Side-chain variation in a minibinder against the globin domain of Candida albicans flavohemoprotein

A site that mixes hydrocarbon with charge poses two chemical problems at once. Its nonpolar side chains must be covered without being crowded, while its polar groups must either find partners or stay within reach of water. The site examined here, on the globin domain of Candida albicans flavohemoprotein, was of this kind: a largely helical surface where leucine, isoleucine, valine and aromatic residues lay beside amides and basic side chains.

The target sequence was: QLTPAQIKIILDTVPILEEAGETLTQKFYQRMIGNYDEVKPFFNTTDQKLLRQPKILAFALLNYAKNIEDLTPLTDFVKQIVVKHIGLQVLPEHYPIVGTCLIQTMVELLPPEIANKDFLEAWTIAYGNLAKLLIDLEA

The starting design, a helical minibinder of 87 residues, was: MAKNYFLLVIIVALIAMQIDDEDDFEELFEIVYEYILDLFDKAIREGDKEEYKSVEKFESTLRELMSLIYSDEEYERIKRRAERRRQ

In silico complex, binder last:
């Protein structure tokens, strides 16, 4: 799990995500669609979805970071009610690809003094925790 | 201890990103709002002031998410549809 030092790194990311989160997620989607053919069919690229998906992901990342210390897992309700109404498009084997792409996007857009080794390690763990929750919803 | 619904809203956001069908996309928010209404009713019935405050935060966080996508008028329409679903 996250150490106190890693939690601080995640919390220190909040102002960056507040200011530049949508720019980050726009680049993330461009990288995913452009570089990873195996996920391309699962990421709908209609104009409407291209506009809203980066905004939604930026919201999710920001709120995840802001609340990293106080997350209550209420996944049973989501699994029971929500998942039965939708087919999830992203397969469990694709989450490492998504994580790699997100980390690469952070390295590309953030100054190296911010996106250093400790920062990238903290976010790799934080993403992994979130990915596990999403994978568990599909089981 | 009062529940924290932020993770649930985050998960709802991530699920919404994966929905292709626009009717299913809107229905997701209707279903979540219907659940919020049930949580309010329960908190009121049980006199649980801390849970009531937690559910208020849930609702406001969901509204923030929905404001990225919907106008205020569209949000109110979805809210009214959720209210009708409970009857």
């Amino acid at each position: 799990q996250l150490t106190p030092a890693q939690i601080k790194i995640i919390l220190d990311t909040v102002p960056i995500l507040e200011e530049a989160g949508e720019t980050l997620t726009q680049k993330f989607y461009q990288r995913m669609i452009g570089n990873y053919d195996e996920v391309k069919p699962f990421f709908n690229t209609t104009d409407q979805k291209l506009l809203r998906q980066p905004k939604i992901l930026a919201f999710a990342l920001l709120n995840y970071a802001k609340n990293i210390e106080d997350l209550t897992p209420l996944t049973d309700f989501v699994k029971q009610i929500v998942v039965k109404h939708i087919g999830l498009q992203v397969l469990p084997e694709h989450y490492p690809i998504v994580g790699t792409c997100l980390i690469q996007t952070m390295v590309e857009l953030l100054p190296p003094e911010i996106a250093n080794k400790d920062f990238l390690e903290a976010w790799t763990i934080a993403y992994g925790n979130l990915a596990k929750l999403l994978i568990d919803l599909e089981a | 201890m009062a529940k924290n619904y932020f993770l649930l809203v985050i998960i709802v956001a991530l699920i919404a990103m994966q929905i292709d069908d626009e009717d299913d996309f809107e229905e997701l928010f209707e279903i979540v709002y219907e659940y919020i209404l049930d949580l309010f009713d329960k908190a009121i019935r049980e006199g649980d002031k801390e849970e009531y405050k937690s559910v208020e935060k849930f609702e406001s966080t969901l509204r923030e998410l929905m404001s990225l996508i919907y106008s205020d008028e569209e949000y109110e329409r979805i809210k009214r549809r959720a209210e009708r679903r409970r009857q």

All structures and all judgements of binding below came from computation, not from experiment. Each mutant was compared with the parent sequence, meaning the best design up to that point, and its swaps were carried forward only where stated.

In the starting model, the binder's first helix laid a run of hydrophobic side chains against the target. The following loop and second helix formed salt bridges with target Lys49 and Arg52, and the third helix covered target Ile56 and Phe59.

1. Swapping leucine 8 to isoleucine, in the binder's first helix, left the score essentially unchanged. The new side chain kept the contact with target Val78 and also reached target Leu74. The two residues are isomers of similar hydrophobicity, and this nonpolar patch appeared to accept either branching pattern.

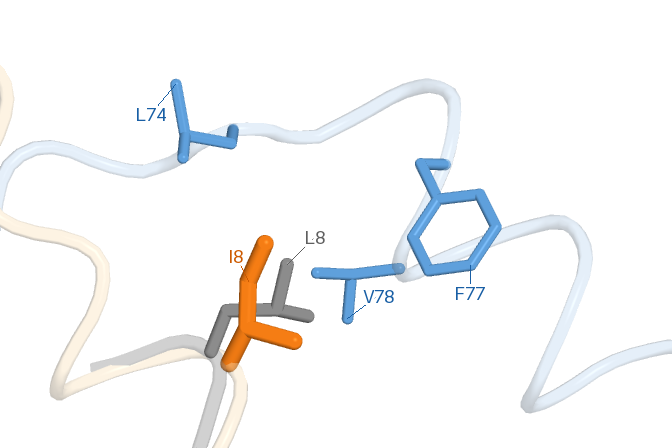
Binder leucine 8 to isoleucine, with the old side chain in gray, the new one in orange, and target Leu74, Phe77 and Val78 in blue. Only one of the repeated predictions is pictured each time, with dashes for its possible hydrogen bonds; only those that persist from model to model count as bonds in the text.

2. With leucine 7 changed to phenylalanine, the modelled interaction was about as strong as before. Binder Leu7 had rested against target Leu71 and Leu133, and the ring retained both while extending to target Tyr64, Leu74 and Leu130. There was evidently room for an aromatic group on this side of the first helix, but wider contact brought no advantage.

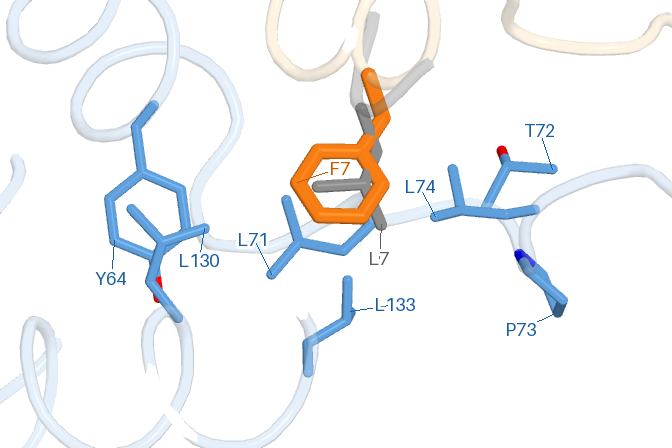
Binder leucine 7 to phenylalanine, among target Tyr64, Leu71, Leu74, Leu130 and Leu133.

3. A mutant combining leucine 8 to isoleucine with glutamine 18 to phenylalanine scored level with the parent sequence. Binder Ile8 stayed on target Val78. At the end of the first helix, binder Gln18 had hydrogen-bonded to the backbone of target Gln89 and Val90. The ring could not do so, and lay instead against target Phe42, Phe43 and Val90, where nonpolar burial may have offset the lost bonds.

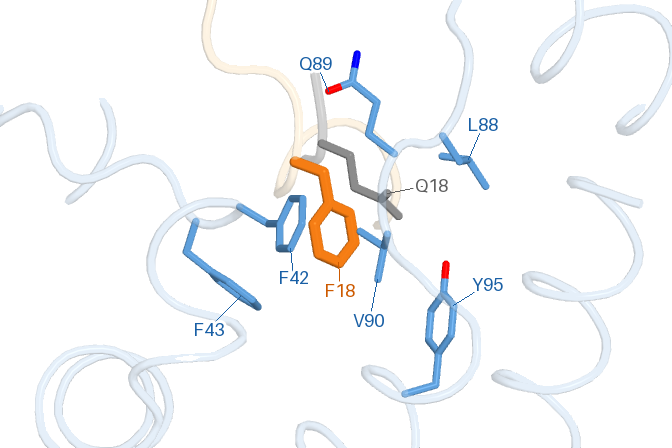
Binder glutamine 18 to phenylalanine, with target Phe42, Phe43, Leu88, Gln89 and Val90.

4. Glutamine 18 to asparagine, together with aspartate 24 to glutamine, made no appreciable difference to the score. The shorter amide at binder position 18 gave up the backbone hydrogen bonds and met target Phe42, while binder Gln24, in the second helix, only grazed target Ile86. Those hydrogen bonds again seemed dispensable.

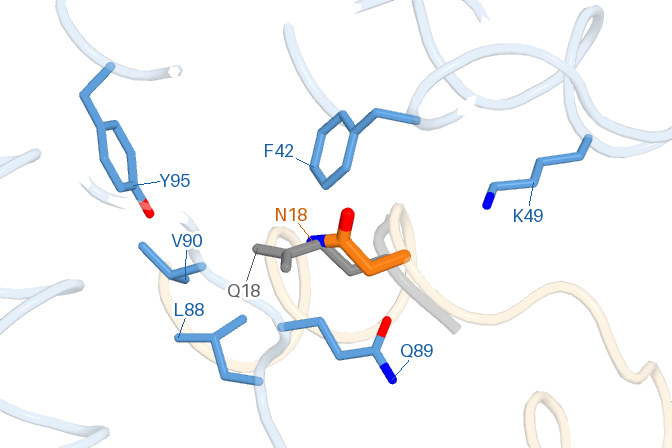
Binder glutamine 18 to asparagine, near target Phe42, Leu88, Gln89 and Val90.

5. Pairing leucine 8 to isoleucine with isoleucine 31 to threonine neither strengthened nor weakened the modelled interaction. Binder Ile8 again touched target Val78. In the second helix, binder Ile31 had contacted target Ile81 and His85, whereas Thr31 met target Phe77 and Ile81. Threonine retains a methyl group, which perhaps preserved enough nonpolar contact.

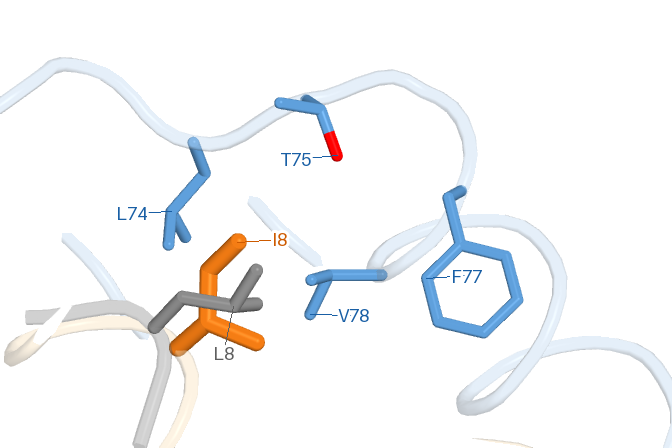
Binder leucine 8 to isoleucine, beside target Leu74, Thr75, Phe77 and Val78.

6. The score also held steady when aspartate 20 to threonine was combined with glutamate 22 to serine. In the binder's loop, Asp20 had formed a salt bridge with target Lys49 and a hydrogen bond with target Gln89, and nearby binder Glu22 had paired with target Arg52. Of their replacements, Thr20 leaned on target Asn44 and Ser22 found no lasting partner. The ion pairs probably contributed little on balance, as is common where water competes for the charges.

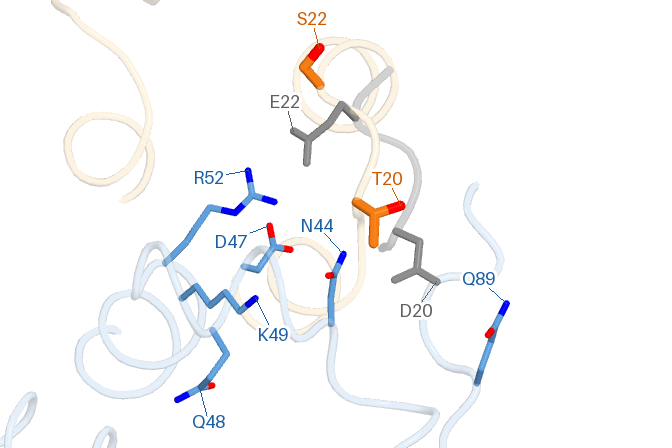
Binder aspartate 20 to threonine and glutamate 22 to serine, with target Asn44, Lys49, Arg52 and Gln89.

7. Changing isoleucine 10 to phenylalanine gave a mutant that was inferior by the score. From the first helix, binder Ile10 had fitted against target Ala60, Asn63 and Tyr64. The ring kept Ala60 and reached target Leu130 but left Asn63 and Tyr64, and binder Leu14 lost its own contacts with Ala60 and Leu130. This suggested that the bulkier residue fitted the original niche poorly and intruded on its neighbour one turn along the helix.

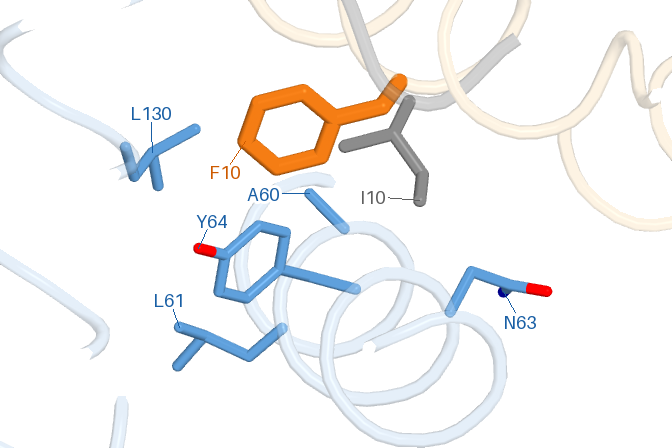
Binder isoleucine 10 to phenylalanine, among target Ala60, Asn63, Tyr64 and Leu130.

8. When leucine 8 to isoleucine was joined by phenylalanine 25 to leucine, the modelled interaction got stronger, and this mutant became the parent sequence. Binder Ile8 remained on target Val78. In the second helix, binder Phe25 had lain against target Arg52 and Ile56, but Leu25 merely brushed Arg52. Since the swap at position 8 had been neutral alone, the gain probably required Leu25, by itself or in concert with Ile8. Removing the ring may have let the binder settle differently: its Asn4 gained a hydrogen bond to target Asn67 and its Ile11 reached target Leu137, although both changes had also occurred with Ile8 alone and so did not explain the gain.

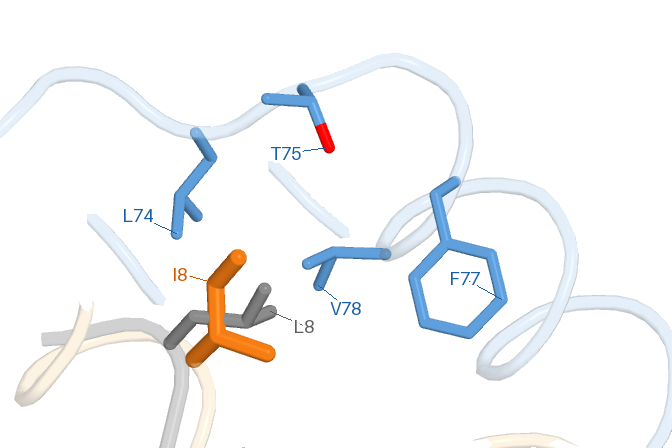
Binder leucine 8 to isoleucine, shown with target Leu74, Thr75, Phe77 and Val78.

9. Glutamine 18 to leucine and leucine 28 to lysine together scored about the same as the new parent sequence. Binder Leu18 touched target Val90, replacing contacts with target Leu88 and Gln89. In the second helix, binder residue 28 moved from target His85 to Ile86. The methylene chain of lysine may have stood in for leucine while leaving its charge solvated.

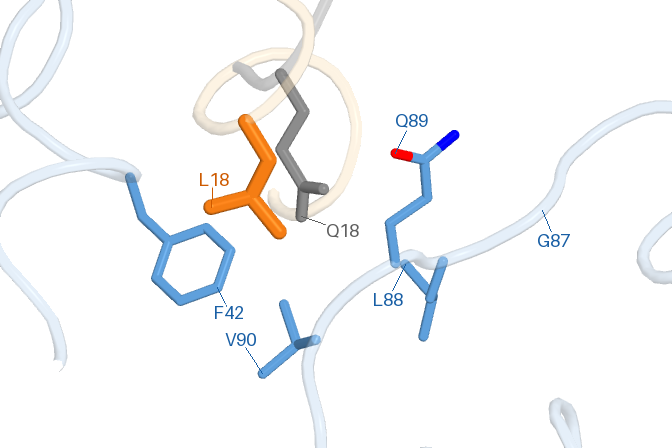
Binder glutamine 18 to leucine, near target Phe42, Leu88, Gln89 and Val90.

10. The single swap of phenylalanine 6 to alanine proved superior by the score and was carried forward. Both side chains at this first-helix position contacted target Asn67, and the only other difference was a lost hydrogen bond between binder Asn4 and target Asp70. The contacts therefore did not account for the result. Possibly a large ring was poorly suited to a polar neighbour, or alanine favored the helix near its start.

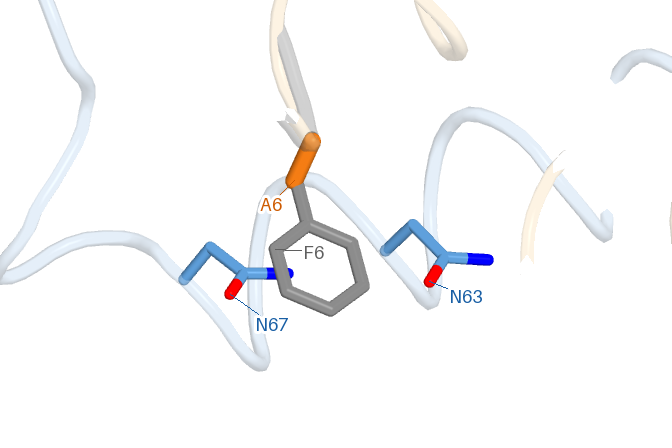
Binder phenylalanine 6 to alanine, beside target Asn63 and Asn67.

11. On introducing leucine 14 to phenylalanine with leucine 68 to tryptophan, the modelled interaction got weaker. In the first helix, binder Phe14 kept target Leu134 and added target Leu57, Ala60 and Leu130. In the third, binder Leu68 had spanned target Lys55, Ile56 and Phe59, of which Trp68 retained only Lys55. Either crowding at position 14 or lost hydrophobic contact at position 68 could have been responsible, as neither swap was examined alone.

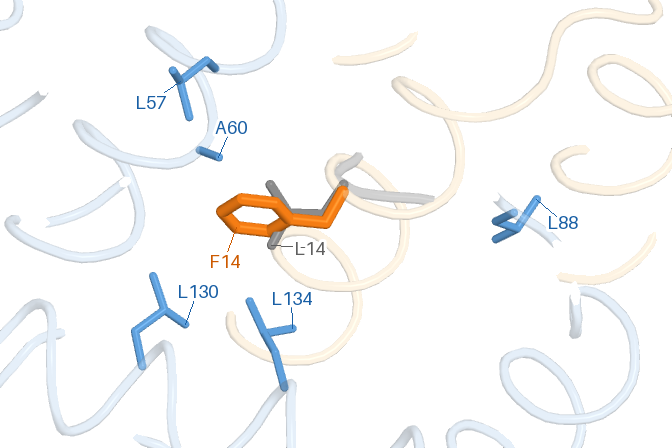
Binder leucine 14 to phenylalanine, among target Leu57, Ala60, Leu130 and Leu134.

12. Leucine 7 to phenylalanine, now made in the updated parent sequence, was once more equivalent by the score. The ring preserved the leucine's contacts with target Leu74 and Leu133 and added target Leu71. Agreement across two backgrounds suggested that leucine already supplied what this hydrophobic patch could reward.

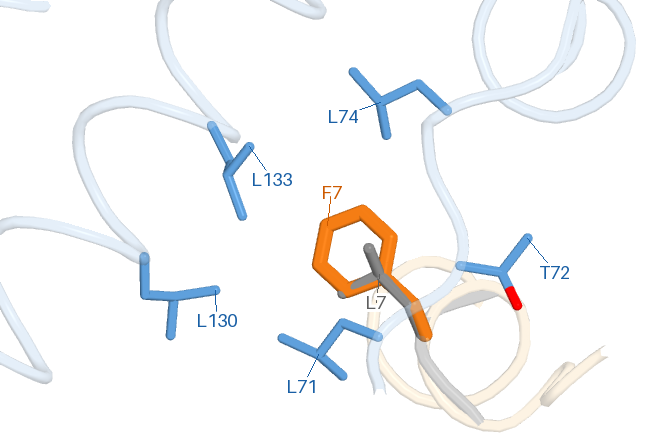
Binder leucine 7 to phenylalanine, with target Leu71, Leu74, Leu130 and Leu133.

13. Shortening isoleucine 10 to valine left the modelled interaction much as it was. Binder Val10 held the same target residues, Asn63 and Tyr64, as the isoleucine. Phenylalanine had lost both, so the position appeared to suit a compact, beta-branched side chain, tolerating a little less volume more readily than a ring.

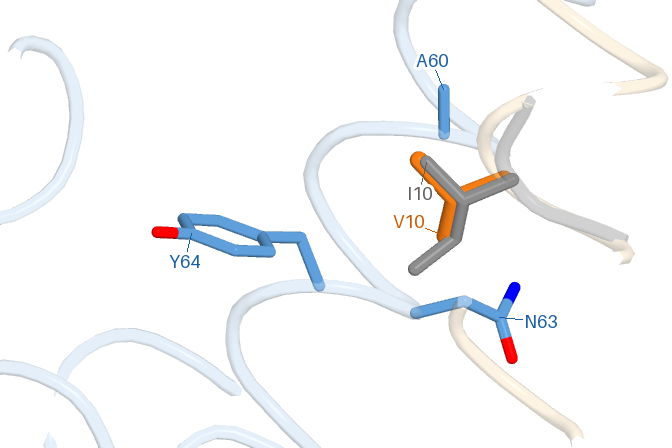
Binder isoleucine 10 to valine, beside target Ala60, Asn63 and Tyr64.

14. A mutant carrying lysine 3 to arginine and threonine 61 to aspartate was on a par with the parent sequence by the score. Before and after, binder residue 3, in the opening loop, only skimmed target Thr72, and binder residue 61, in the third helix, had marginal contact with target Phe59 and Asn63. Both probably lay too far out on the rim for these swaps to matter.

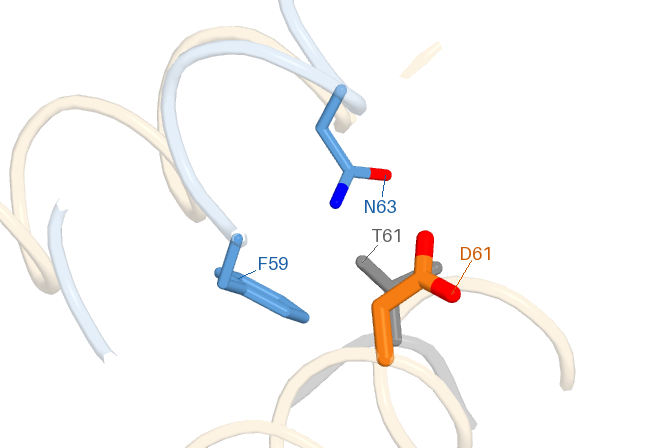
Binder threonine 61 to aspartate, near target Phe59 and Asn63.

15. Methionine 1 to serine with aspartate 24 to glutamate was slightly superior by the score, and both swaps entered the parent sequence. Neither residue at the binder's amino terminus engaged the target steadily. Binder Asp24 had scarcely reached target His85, whereas Glu24, longer by a methylene group, hydrogen-bonded to it. That bond was a plausible source of the small gain, though the swaps were not separated. Glutamine had made no such bond in an earlier background, so charge may have mattered as well as reach.

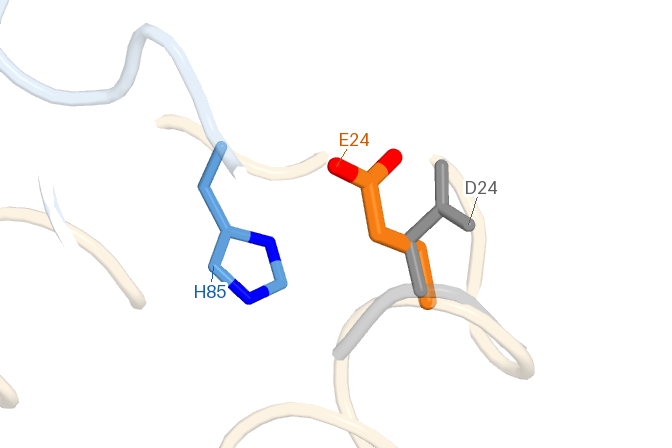
Binder aspartate 24 to glutamate, with target His85.

16. Combining isoleucine 11 to glutamate with isoleucine 31 to tyrosine produced no clear change in the modelled interaction. In the first helix, binder Glu11 kept target Val78 but lost target Leu137. Binder Tyr31 retained target Phe77 and Lys84, added target Ile81 and hydrogen-bonded to target Gln80, while the salt bridge from binder Glu27 to Lys84 disappeared. The tyrosine's broader contact may have balanced the cost of a carboxylate in nonpolar surroundings.

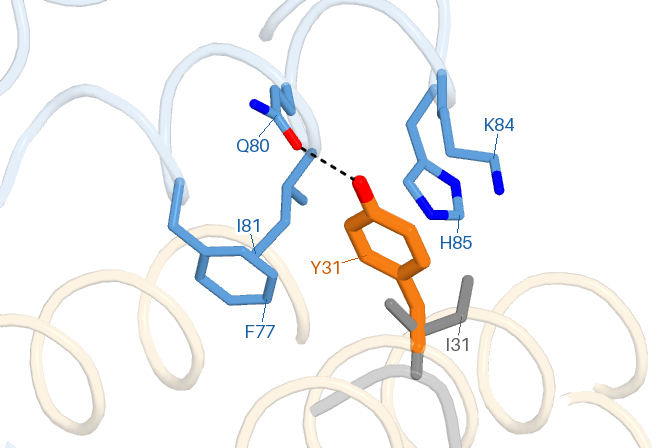
Binder isoleucine 31 to tyrosine, among target Phe77, Gln80, Ile81, Lys84 and His85.

The best design overall was mutant 15, which differed from the start in carrying Ser1, Ala6, Ile8, Glu24 and Leu25. It was far superior to the starting design by the score, and its interface was predicted with confidence.

Its sequence was: SAKNYALIVIIVALIAMQIDDEDELEELFEIVYEYILDLFDKAIREGDKEEYKSVEKFESTLRELMSLIYSDEEYERIKRRAERRRQ

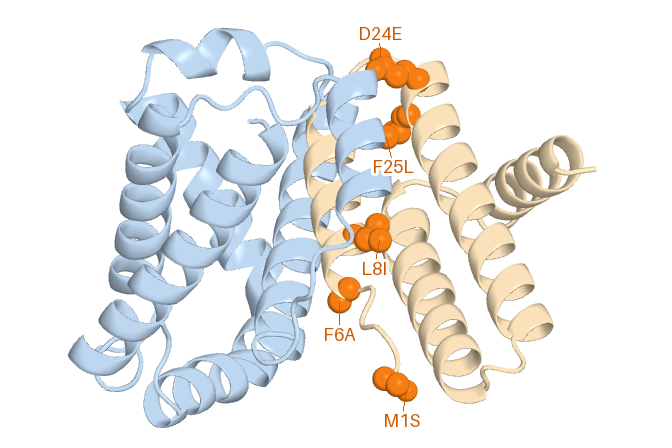
The whole final complex, with the target in pale blue, the binder in pale orange and the side chains that differ from the start as orange spheres.

Taken together, the predictions favored an interface built on medium-sized aliphatic side chains. In the binder's first helix, Leu7, Ile8, Ile11, Leu14 and Ile15 covered a surface that included target Leu74, Val78, Val82, Leu133, Leu134 and Leu137, while isoleucine or valine at position 10 fitted against target Asn63 and Tyr64. Binder Val9, Met17, Leu65, Leu68 and Ile69 surrounded target Ile56 and Phe59. Around this core, the models preferred a small residue at binder position 6, leucine over phenylalanine at position 25 (seen only alongside Ile8) and, more tentatively, a glutamate at position 24 within reach of target His85.

Binder positions 7, 18 and 31 accepted varied side chains, and the salt bridges from positions 20 and 22 could be given up with little predicted cost. What the predictions counselled against was phenylalanine at binder position 10 and the combination of phenylalanine at 14 with tryptophan at 68. No mutant that introduced an aromatic ring was superior by the score, whereas both that removed one were, so the models favored compact side chains that fitted this site over larger ones that simply touched more of it.